# Minibinder variants against the phosphatase PrpC

The target was serine/threonine protein phosphatase PrpC from Rhodovulum.

Target sequence: MPTGADLRLDAATGIGQGRREHQEDAIIADFTIGGEIGLAVLGDGMGGHAAGDVASRIVVTEVFSELKLQSDDPDRFARHAPGILRAAAREANGCIADHVRSHAETGGMGTTLVALAVARDRLFWVSVGDSPLFLFRDGQLHQINEDHSLAPQIDGMVRMGLLSAEEARTHPDRNCLTSALTGAEIGQIDCPDRPVDLAVGDIIVAASDGLTFIARDRIRAILSEYRRRTSAEIANALFSELEALGDPEQDNVCFTVIRVVARGWTPGVQPRRPAQPAPADRPRPRPDLAAARQRAGARRWAIPLPIRALFNLGKRAQ

Starting binder: MSYEEQVIELLKKADPYEQIFILAMVKNGGQAEFFFMNMSEESRKRYKPLYEKLKKLIDEEEKKQ

Modelled complex:
């Protein structure tokens, strides 16, 4: 038996157009029961007049195909996964460049990328852009991939006292990408050499930014409530939340939900508890929707900061 | 003046919103045009003169690659 053979994956993938005229998100996943490597690849496409759907489809197809071809030896895959993932991203970026050369009208198209692999109970990924990769563990939701938007720089300026928290929240370009697959050299790429070791009870969510119309703490609450349900039930709960929000600006959304379960787990079946009186005399706590101001006194002016520190914030990673 | 020194001089003259833009352009490097064209129309109008200065500096620096 391979090391960590007591873990299995329960996964479900969803996609929705939201209120947009076109679908520019793309996703492919393979979590076949009995398979030794689980794969998910998603892209959030952009570019005028549906060019983004071309970009996301090219990248998702090329990356998934390469990862699948490389997955015939799970031990070798696990040993070399960061290199395999990075190379797949660079090759797919080359495919965008080739397409733009042949179809000049698609110039300016691009896509985010999140590609992940679960091999030997470890999670590996490559990420470009602002599509989140979440890990739910011990009741907490963590974004484990880098955010390649203006948001981190803006938040850095709040910490330096150069912007207020309100100015940061309302910045008109807060969600503008600072890295994407466009065919040009990739500016920022998140592909850690060290994987995340998975444990029973972990829930991984890879998503386009359309999922983040749901507040992060609300996503956490849904995952916590449904942590013993199937990934399909979780996916439906996330879609129900998006529908309930009813935002007229709802973006395209795609995601994969991956539950890490014990080997003996059976999809769709939960042991029934013996019937017990409901705790009807203990009211369920209401969500704290009137949460006090998150900002408790951000002080933009507290200490002047040197311009060189600002410049270092802007430098590309080596 | 070096690339770094020219960027620092721009940062010294800039308000905090302009500083965010300058740093993002530098960080994007060869993708700076993609970044700019994907900003809101309001921001593209606001930053166009600064974009043109920065694009020239960035293109010259990228040629040294």
């Amino acid at each position: 038996m391979p090391t960590g053979a007591d873990l299995r994956l329960d996964a479900a993938t969803g996609i929705g157009q939201g209120r947009r005229e076109h679908q520019e998100d793309a996703i492919i996943a393979d979590f076949t029961i009995g398979g030794e490597i689980g794969l998910a690849v998603l892209g959030d496409g952009m570019g005028g007049h549906a060019a983004g759907d071309v970009a996301s489809r090219i990248v998702v197809t090329e990356v998934f195909s390469e990862l699948k071809l490389q997955s015939d030896d799970p031990d070798r895959f696990a040993r070399h996964a960061p290199g395999i993932l990075r190379a797949a991203a660079r090759e797919a970026n080359g495919c965008i460049a080739d397409h733009v050369r042949s179809h000049a009208e698609t110039g300016g198209m691009g896509t985010t990328l999140v590609a992940l692999a679960v091999a030997r109970d470890r999670l590996f990924w490559v990420s470009v852009g602002d599509s989140p990769l979440f890990l739910f563990r011990d009741g907490q939701l963590h974004q484990i991939n880098e955010d390649h938007s203006l948001a981190p720089q803006i938040d850095g300026m709040v910490r330096m006292g150069l912007l207020s928290a309100e100015e940061a929240r309302t910045h008109p370009d807060r969600n503008c990408l600072t890295s994407a697959l466009t065919g040009a050299e990739i500016g920022q790429i998140d592909c850690p050499d060290r994987p995340v070791d998975l444990a029973v009870g972990d829930i991984i969510v890879a998503a386009s930014d359309g999922l983040t119309f749901i507040a992060r703490d609300r996503i956490r609450a849904i995952l916590s409530e449904y942590r013993r349900r199937t990934s399909a039930e979780i996916a439906n709960a996330l879609f129900s939340e998006l529908e309930a929000l009813g935002d007229p600006e709802q973006d395209n959304v795609c995601f994969t939900v991956i539950r890490v379960v014990a080997r003996g787990w059976t999809p769709g079946v939960q042991p029934r508890r013996p019937a017990q009186p409901a705790p009807a005399d203990r009211p369920r706590p209401r969500p704290d929707l009137a949460a006090a101001r998150q900002r408790a006194g951000a002080r933009r002016w507290a200490i002047p900061l040197p311009i060189r520190a600002l410049f270092n914030l802007g430098k590309r990673a080596q | 003046m070096s690339y770094e020194e020219q960027v620092i001089e721009l940062l010294k003259k800039a308000d905090p919103y302009e500083q965010i833009f300058i740093l993002a352009m530098v960080k994007n490097g060869g993708q700076a045009e993609f970044f700019f064209m994907n900003m809101s129309e309001e921001s593209r109008k606001r930053y166009k003169p600064l974009y043109e200065k920065l694009k020239k500096l960035i293109d010259e620096e990228e040629k040294k690659q």

All structures and binding effects described here were computed, and none was measured.

## K12I/S40T

Binder K12, in helix 1, rested against target I307, while loop residue S40 hydrogen-bonded to target D173 through both backbone and side chain. The predicted effect of K12I/S40T on binding was about nil, so the starting design remained the parent sequence. I12 still met I307. T40 kept the backbone bond but traded the side-chain bond for contact with target P172, perhaps an even exchange.

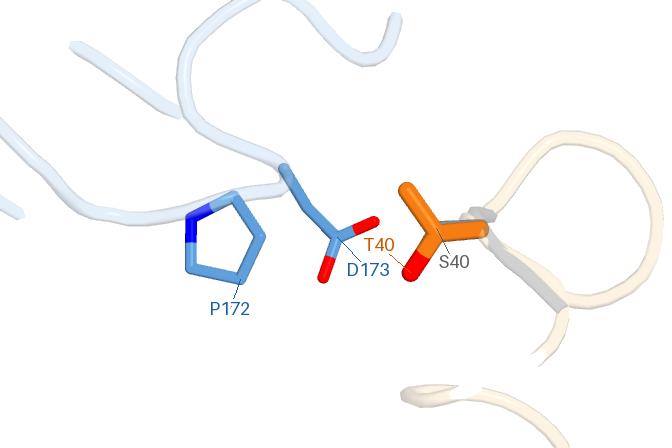
S40T beside target P172 and D173, with the old side chain gray, the new one orange and target residues blue. Here and below, any dashes link polar atoms that lie close in one sampled model; only those that persist from model to model count as bonds in the text.

## Y3F/A24G

Binder Y3, in helix 1, had no stable target contact, and A24, in helix 2, grazed target L150 and Q153. Predicted affinity for the Y3F/A24G mutant went up, and it became the parent sequence. Neither position gained a partner, but binder I20 reached target H171, and binder K27 met target T178 and moved its hydrogen bond from Q188 to the L313 backbone. Removing a methyl group may have let helix 2 settle differently, though neither change was tested alone.

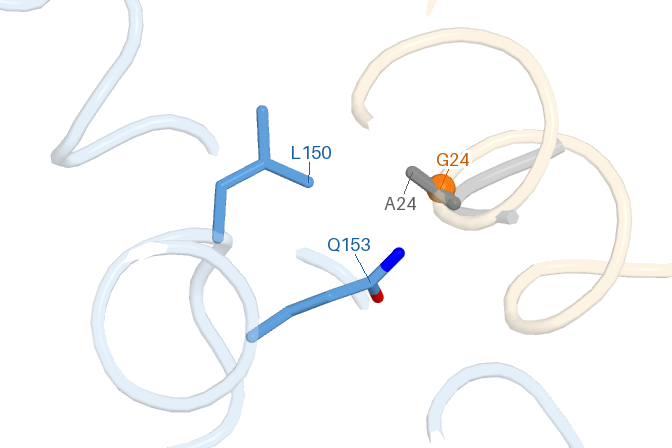
A24G with target L150 and Q153.

## V7W/M39K

Binder V7, in helix 1, lay against target F311, and loop residue M39 against target D173 and C176. In the V7W/M39K mutant, the modelled hold on the target was far weaker, and the parent sequence stayed. No reliable placement emerged to explain this. Tryptophan may have been too bulky beside F311, or lysine a poor substitute for methionine's nonpolar packing.

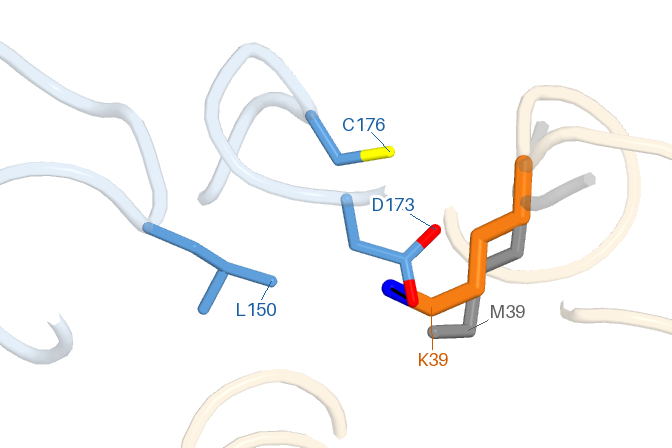
M39K with target L150, D173 and C176.

## N28D/N38H

Binder N28, in helix 2, touched target T178, and N38, in helix 3, only brushed target C176. Introduced into the binder, N28D/N38H compromised predicted affinity and was dropped. D28 added a hydrogen bond to the target S179 backbone, while H38 made only glancing contacts. The binder shifted, losing the salt bridge from its E4 to target R308 and the packing of its L11 and K12 against target F311 and I307. Those helix 1 losses probably outweighed the gains.

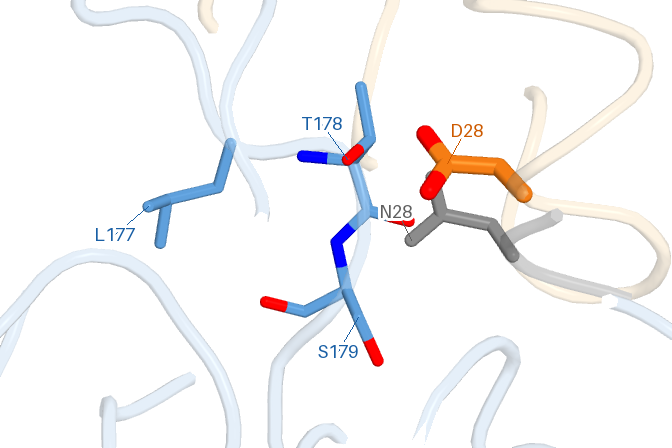
N28D with target L177, T178 and S179.

## E4Q/Q31V

Binder E4, in helix 1, paired with target R308 and touched F311. Loop residue Q31 hydrogen-bonded to target T182 and the backbone of A180 and E185. With E4Q/Q31V, binding dropped sharply, per the model, and the parent sequence stood. Q4 lost the salt bridge, and V31 merely skimmed T182 and E185, its side chain unable to hydrogen-bond. Either loss could have accounted for the drop.

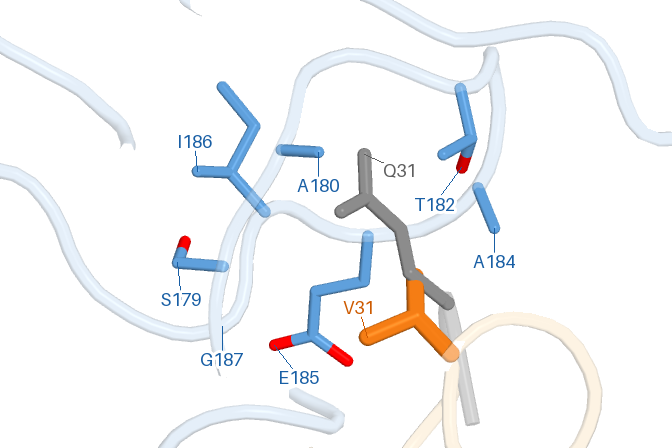
Q31V with target residues including A180, T182 and E185.

## E4L/Q31F/S43K

This mutant replaced the same salt-bridging E4 and hydrogen-bonding Q31, plus binder S43 in helix 4, which bonded to target D173. The computed effect of E4L/Q31F/S43K on binding was strongly unfavorable, and it was set aside. The binder could not be placed with confidence, plausibly because polar anchors at separate sites were replaced together.

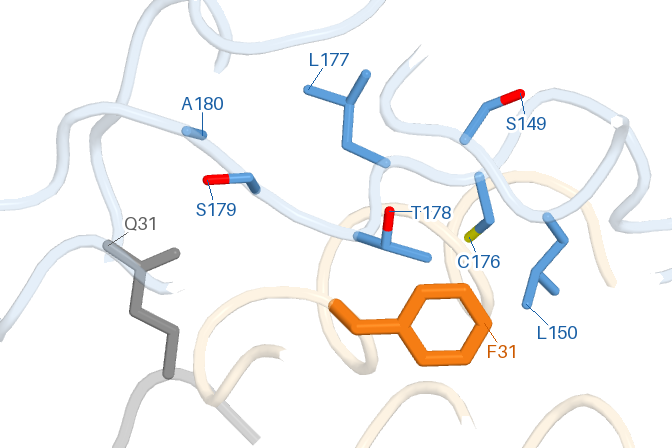
Q31F, laid onto the parent's pose, with target residues including L150, C176, T178 and A180.

## K27Y/F34M

Binder K27, in helix 2, touched target T178, Q188 and G314 and bonded to the L313 backbone. Binder F34, in helix 3, sat among target M46, G108, G110, A180 and T182. Predicted affinity for K27Y/F34M fell steeply, leaving the parent sequence in place. Y27 met target Q188 and A302 without the backbone bond. M34 reached target S179 but lost both glycines and A180, suggesting that a flat ring suited that surface, although Y27 may have shared the blame.

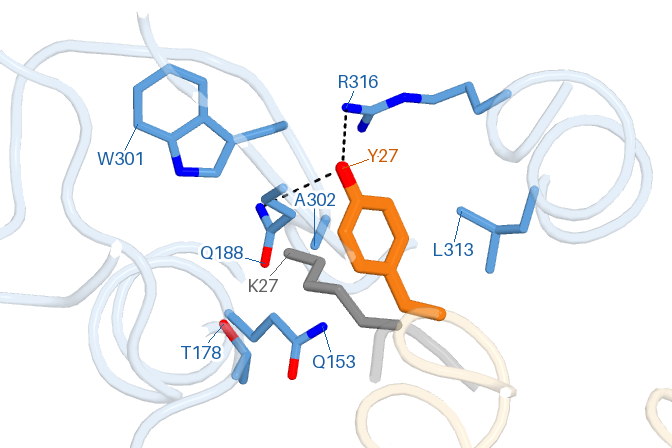
K27Y with target residues including T178, Q188, A302 and L313.

## F3Y/K12Y/G30A

In binder helix 1, F3 had no lasting partner and K12 lay against target I307. Loop residue G30 grazed target A184 and R316. In the F3Y/K12Y/G30A mutant, the predicted hold was stronger, and it became the parent sequence. The restored Y3 remained free, Y12 brushed target R299, P304 and I307, and A30 brushed target A184 and E185. Binder N28 gained a bond to the target L177 backbone. These contacts explained little, though alanine may have steadied the loop.

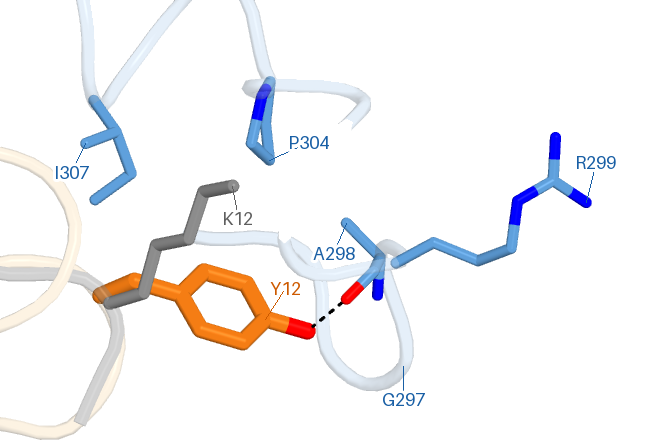
K12Y with target residues including R299, P304 and I307.

## Q19A/K27F/Q31N

In binder helix 2, Q19 skimmed target M157, L162 and L310, and K27 touched target T178 and Q188. Binder Q31 bonded to target T182 and the A180 and A184 backbone. Introducing Q19A/K27F/Q31N severely compromised expected affinity, and it was not kept. No dependable complex was obtained. Asparagine keeps the amide but is a carbon shorter and may have fallen short of those partners, though the other changes could also have contributed.

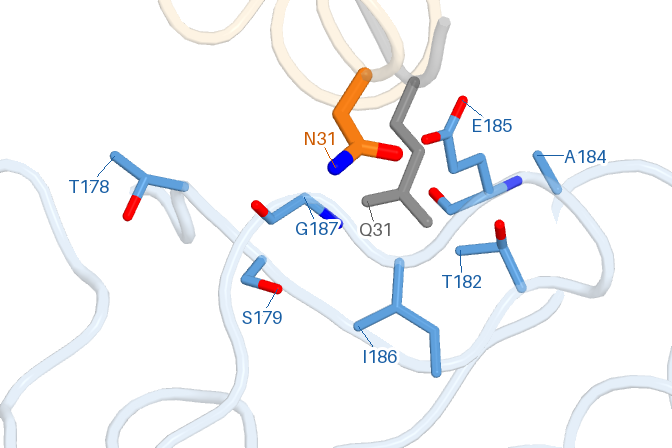
Q31N with target residues including T182, A184 and E185.

## L23I/N28A

In binder helix 2, L23 lay against target Q153 and L310, while N28 touched target T178 and bonded to the L177 backbone. With L23I/N28A, modelled binding rose, and this mutant became the parent sequence. I23 kept leucine's partners and added target P304 and L305. A28 gave up the hydrogen bond and only grazed T178, which binder F35 now reached. Broader nonpolar packing seemingly more than repaid the lost bond.

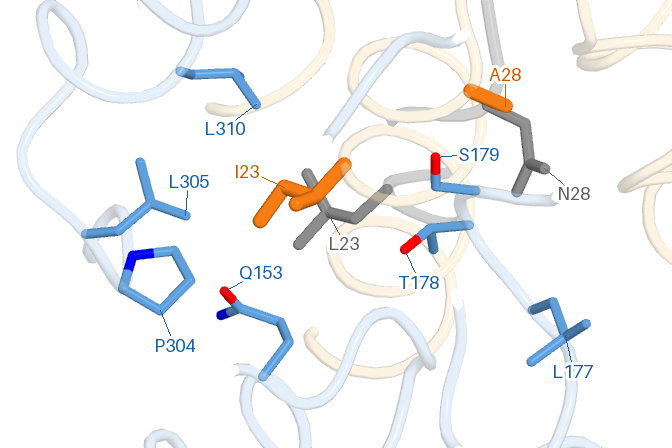
L23I/N28A with target residues including Q153, T178, P304, L305 and L310.

## E4G/I23V/A30L

Binder E4 rested on target F311, I23 on target Q153, P304, L305 and L310, and A30 on target E185. The predicted effect of E4G/I23V/A30L was unfavorable, so the parent sequence stayed. G4 left F311, V23 met only Q153 and F311, and L30 made marginal contacts. Binder Y12 and A14 also lost the backbone hydrogen bonds they had made to target W301. The smaller side chains at 4 and 23 may have supported this target segment less well.

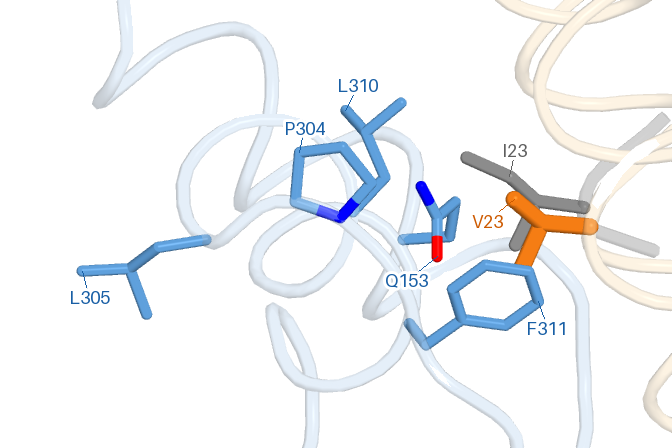
I23V with target Q153, P304, L305, L310 and F311.

## A14M/I23L/N38I

The backbone of binder loop residue A14 bonded to target W301, I23 spanned target Q153, P304, L305 and L310, and N38 grazed target M46 and C176. Predicted affinity for A14M/I23L/N38I went far down, and it was discarded. I38 settled against target M46, but M14 had no stable partner and L23 met only target I307 and L310. Binder Y12 and D15 also let go of W301. Loosening along target W301 to L305 was a likely cause.

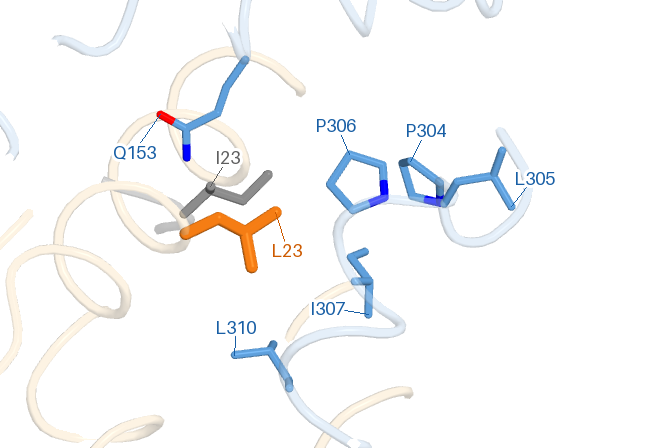
I23L with target residues including P304, L305, I307 and L310.

## Y12W/F35K

Binder Y12 lay against target R300 and I303 and bonded backbone to backbone with W301. Binder F35, in helix 3, covered target L150, C176 and T178. In the Y12W/F35K mutant, the computed hold was far weaker, and the parent sequence was retained. The binder's position was too uncertain to read contacts. Putting a charge on the largely nonpolar patch under F35 was a plausible cause, but W12 could not be cleared.

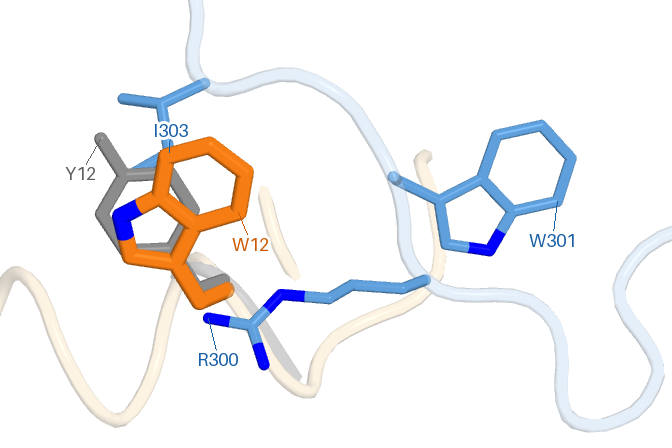
Y12W with target R300, W301 and I303.

## Y12T/A14V/Q65H

Binder Y12 and A14 both held target W301 through their backbones, and the terminal Q65 brushed target E185. Introduced together, Y12T/A14V/Q65H roughly conserved predicted affinity, and the parent sequence stayed. Both backbone bonds survived, as suits interactions needing no particular side chain. T12 bonded to target R300 and H65 to E185, while binder I23 lost target L305. The new bonds may have offered little over bonds to water.

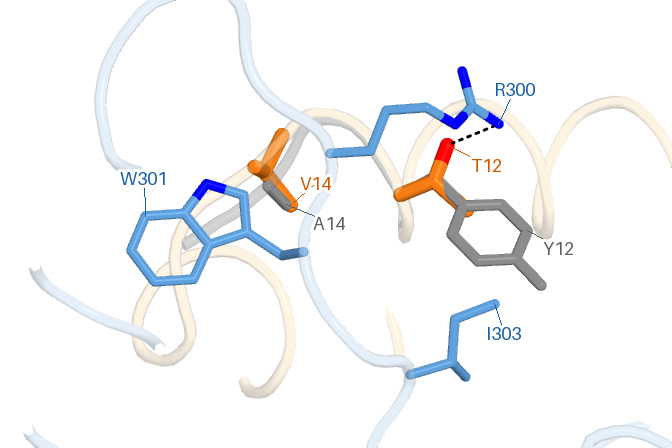
Y12T/A14V with target R300, W301 and I303.

## V26M/Q31W/M39T

Binder V26, in helix 2, touched target L310 and F311, and M39 touched target D173. Binder Q31 bonded to target T182 and the backbone of A180, A184 and E185. With V26M/Q31W/M39T, modelled binding dropped greatly, and the mutant was rejected. M26 and T39 kept the old partners, but W31 lay against target L177, T178 and S179 without glutamine's bonds, and binder F34 lost target G110 and A180. That pointed to position 31 without isolating it.

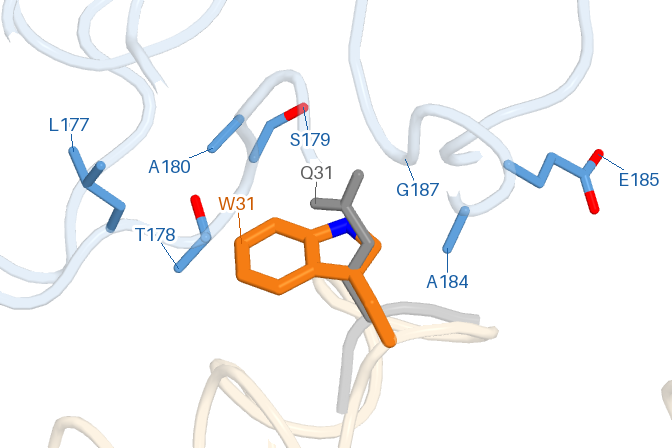
Q31W with target residues including L177, T178, S179 and A180.

## Y12K/Q19A

Binder Y12 engaged target R300, W301 and I303, and Q19 bonded to the target A302 backbone. The predicted effect of Y12K/Q19A on binding was roughly neutral, and the parent sequence stood. K12 only grazed I303, and A19 met W301, which binder D15 and P16 released. New hydrogen bonds from binder I20 and K27 to target Q153 may have compensated.

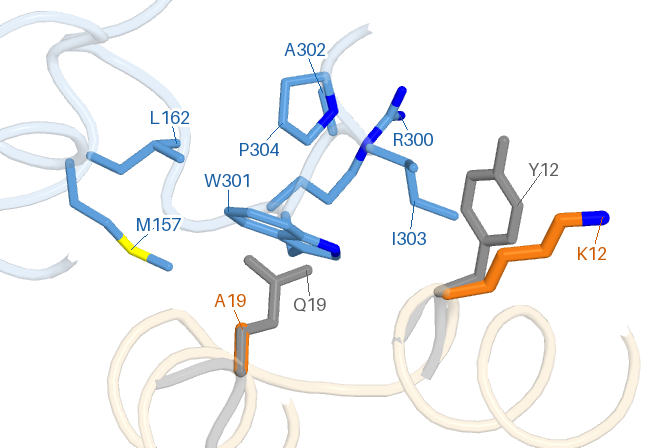
Y12K/Q19A with target residues including R300, W301, A302 and I303.

## K12Y/L23I/A24G/N28A/G30A

The best design overall came from the L23I/N28A mutant. It differed from the start by K12Y/L23I/A24G/N28A/G30A and ranked far above it in predicted binding, with a confidently modelled interface.

Final binder: MSYEEQVIELLYKADPYEQIFIIGMVKAGAQAEFFFMNMSEESRKRYKPLYEKLKKLIDEEEKKQ

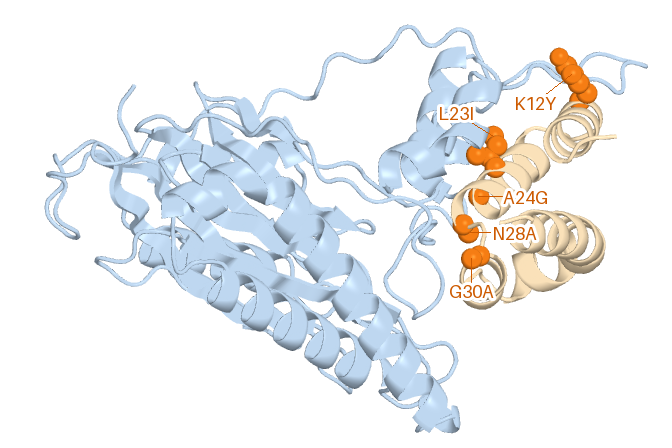
The final complex, with the target pale blue, the binder pale orange and side chains that differ from the start as orange spheres.

## What the predictions favored

The predictions favored glutamine at binder position 31, where its amide reached target T182 and the backbone of A180, A184 and E185. Every mutant carrying valine, phenylalanine, asparagine or tryptophan there fared far worse, though always alongside other changes. Nearby, they favored phenylalanine at binder 34, against target M46, G108 and G110, and at 35, against target L150, C176 and T178.

In helix 2, the best design had isoleucine at 23, which reached target P304 and L305 where leucine and valine did not, and small residues at 24 and 28. It kept lysine at 27, and both mutants with an aromatic ring there fared far worse. Binder V7 and V26 supplied compact nonpolar packing against target F311. Binder P16, Y17 and I20, never varied, covered the target surface around M157 and L163, while binder M39, S40 and S43 gathered around target D173.

Binder position 12 tolerated several side chains, and extra hydrogen bonds from 12 and 65 brought no clear predicted gain. With the caution that no change was tested alone, the predictions argued against tryptophan at 7, aspartate at 28, lysine at 35, 39 or 43, and replacing E4 or, most consistently, Q31.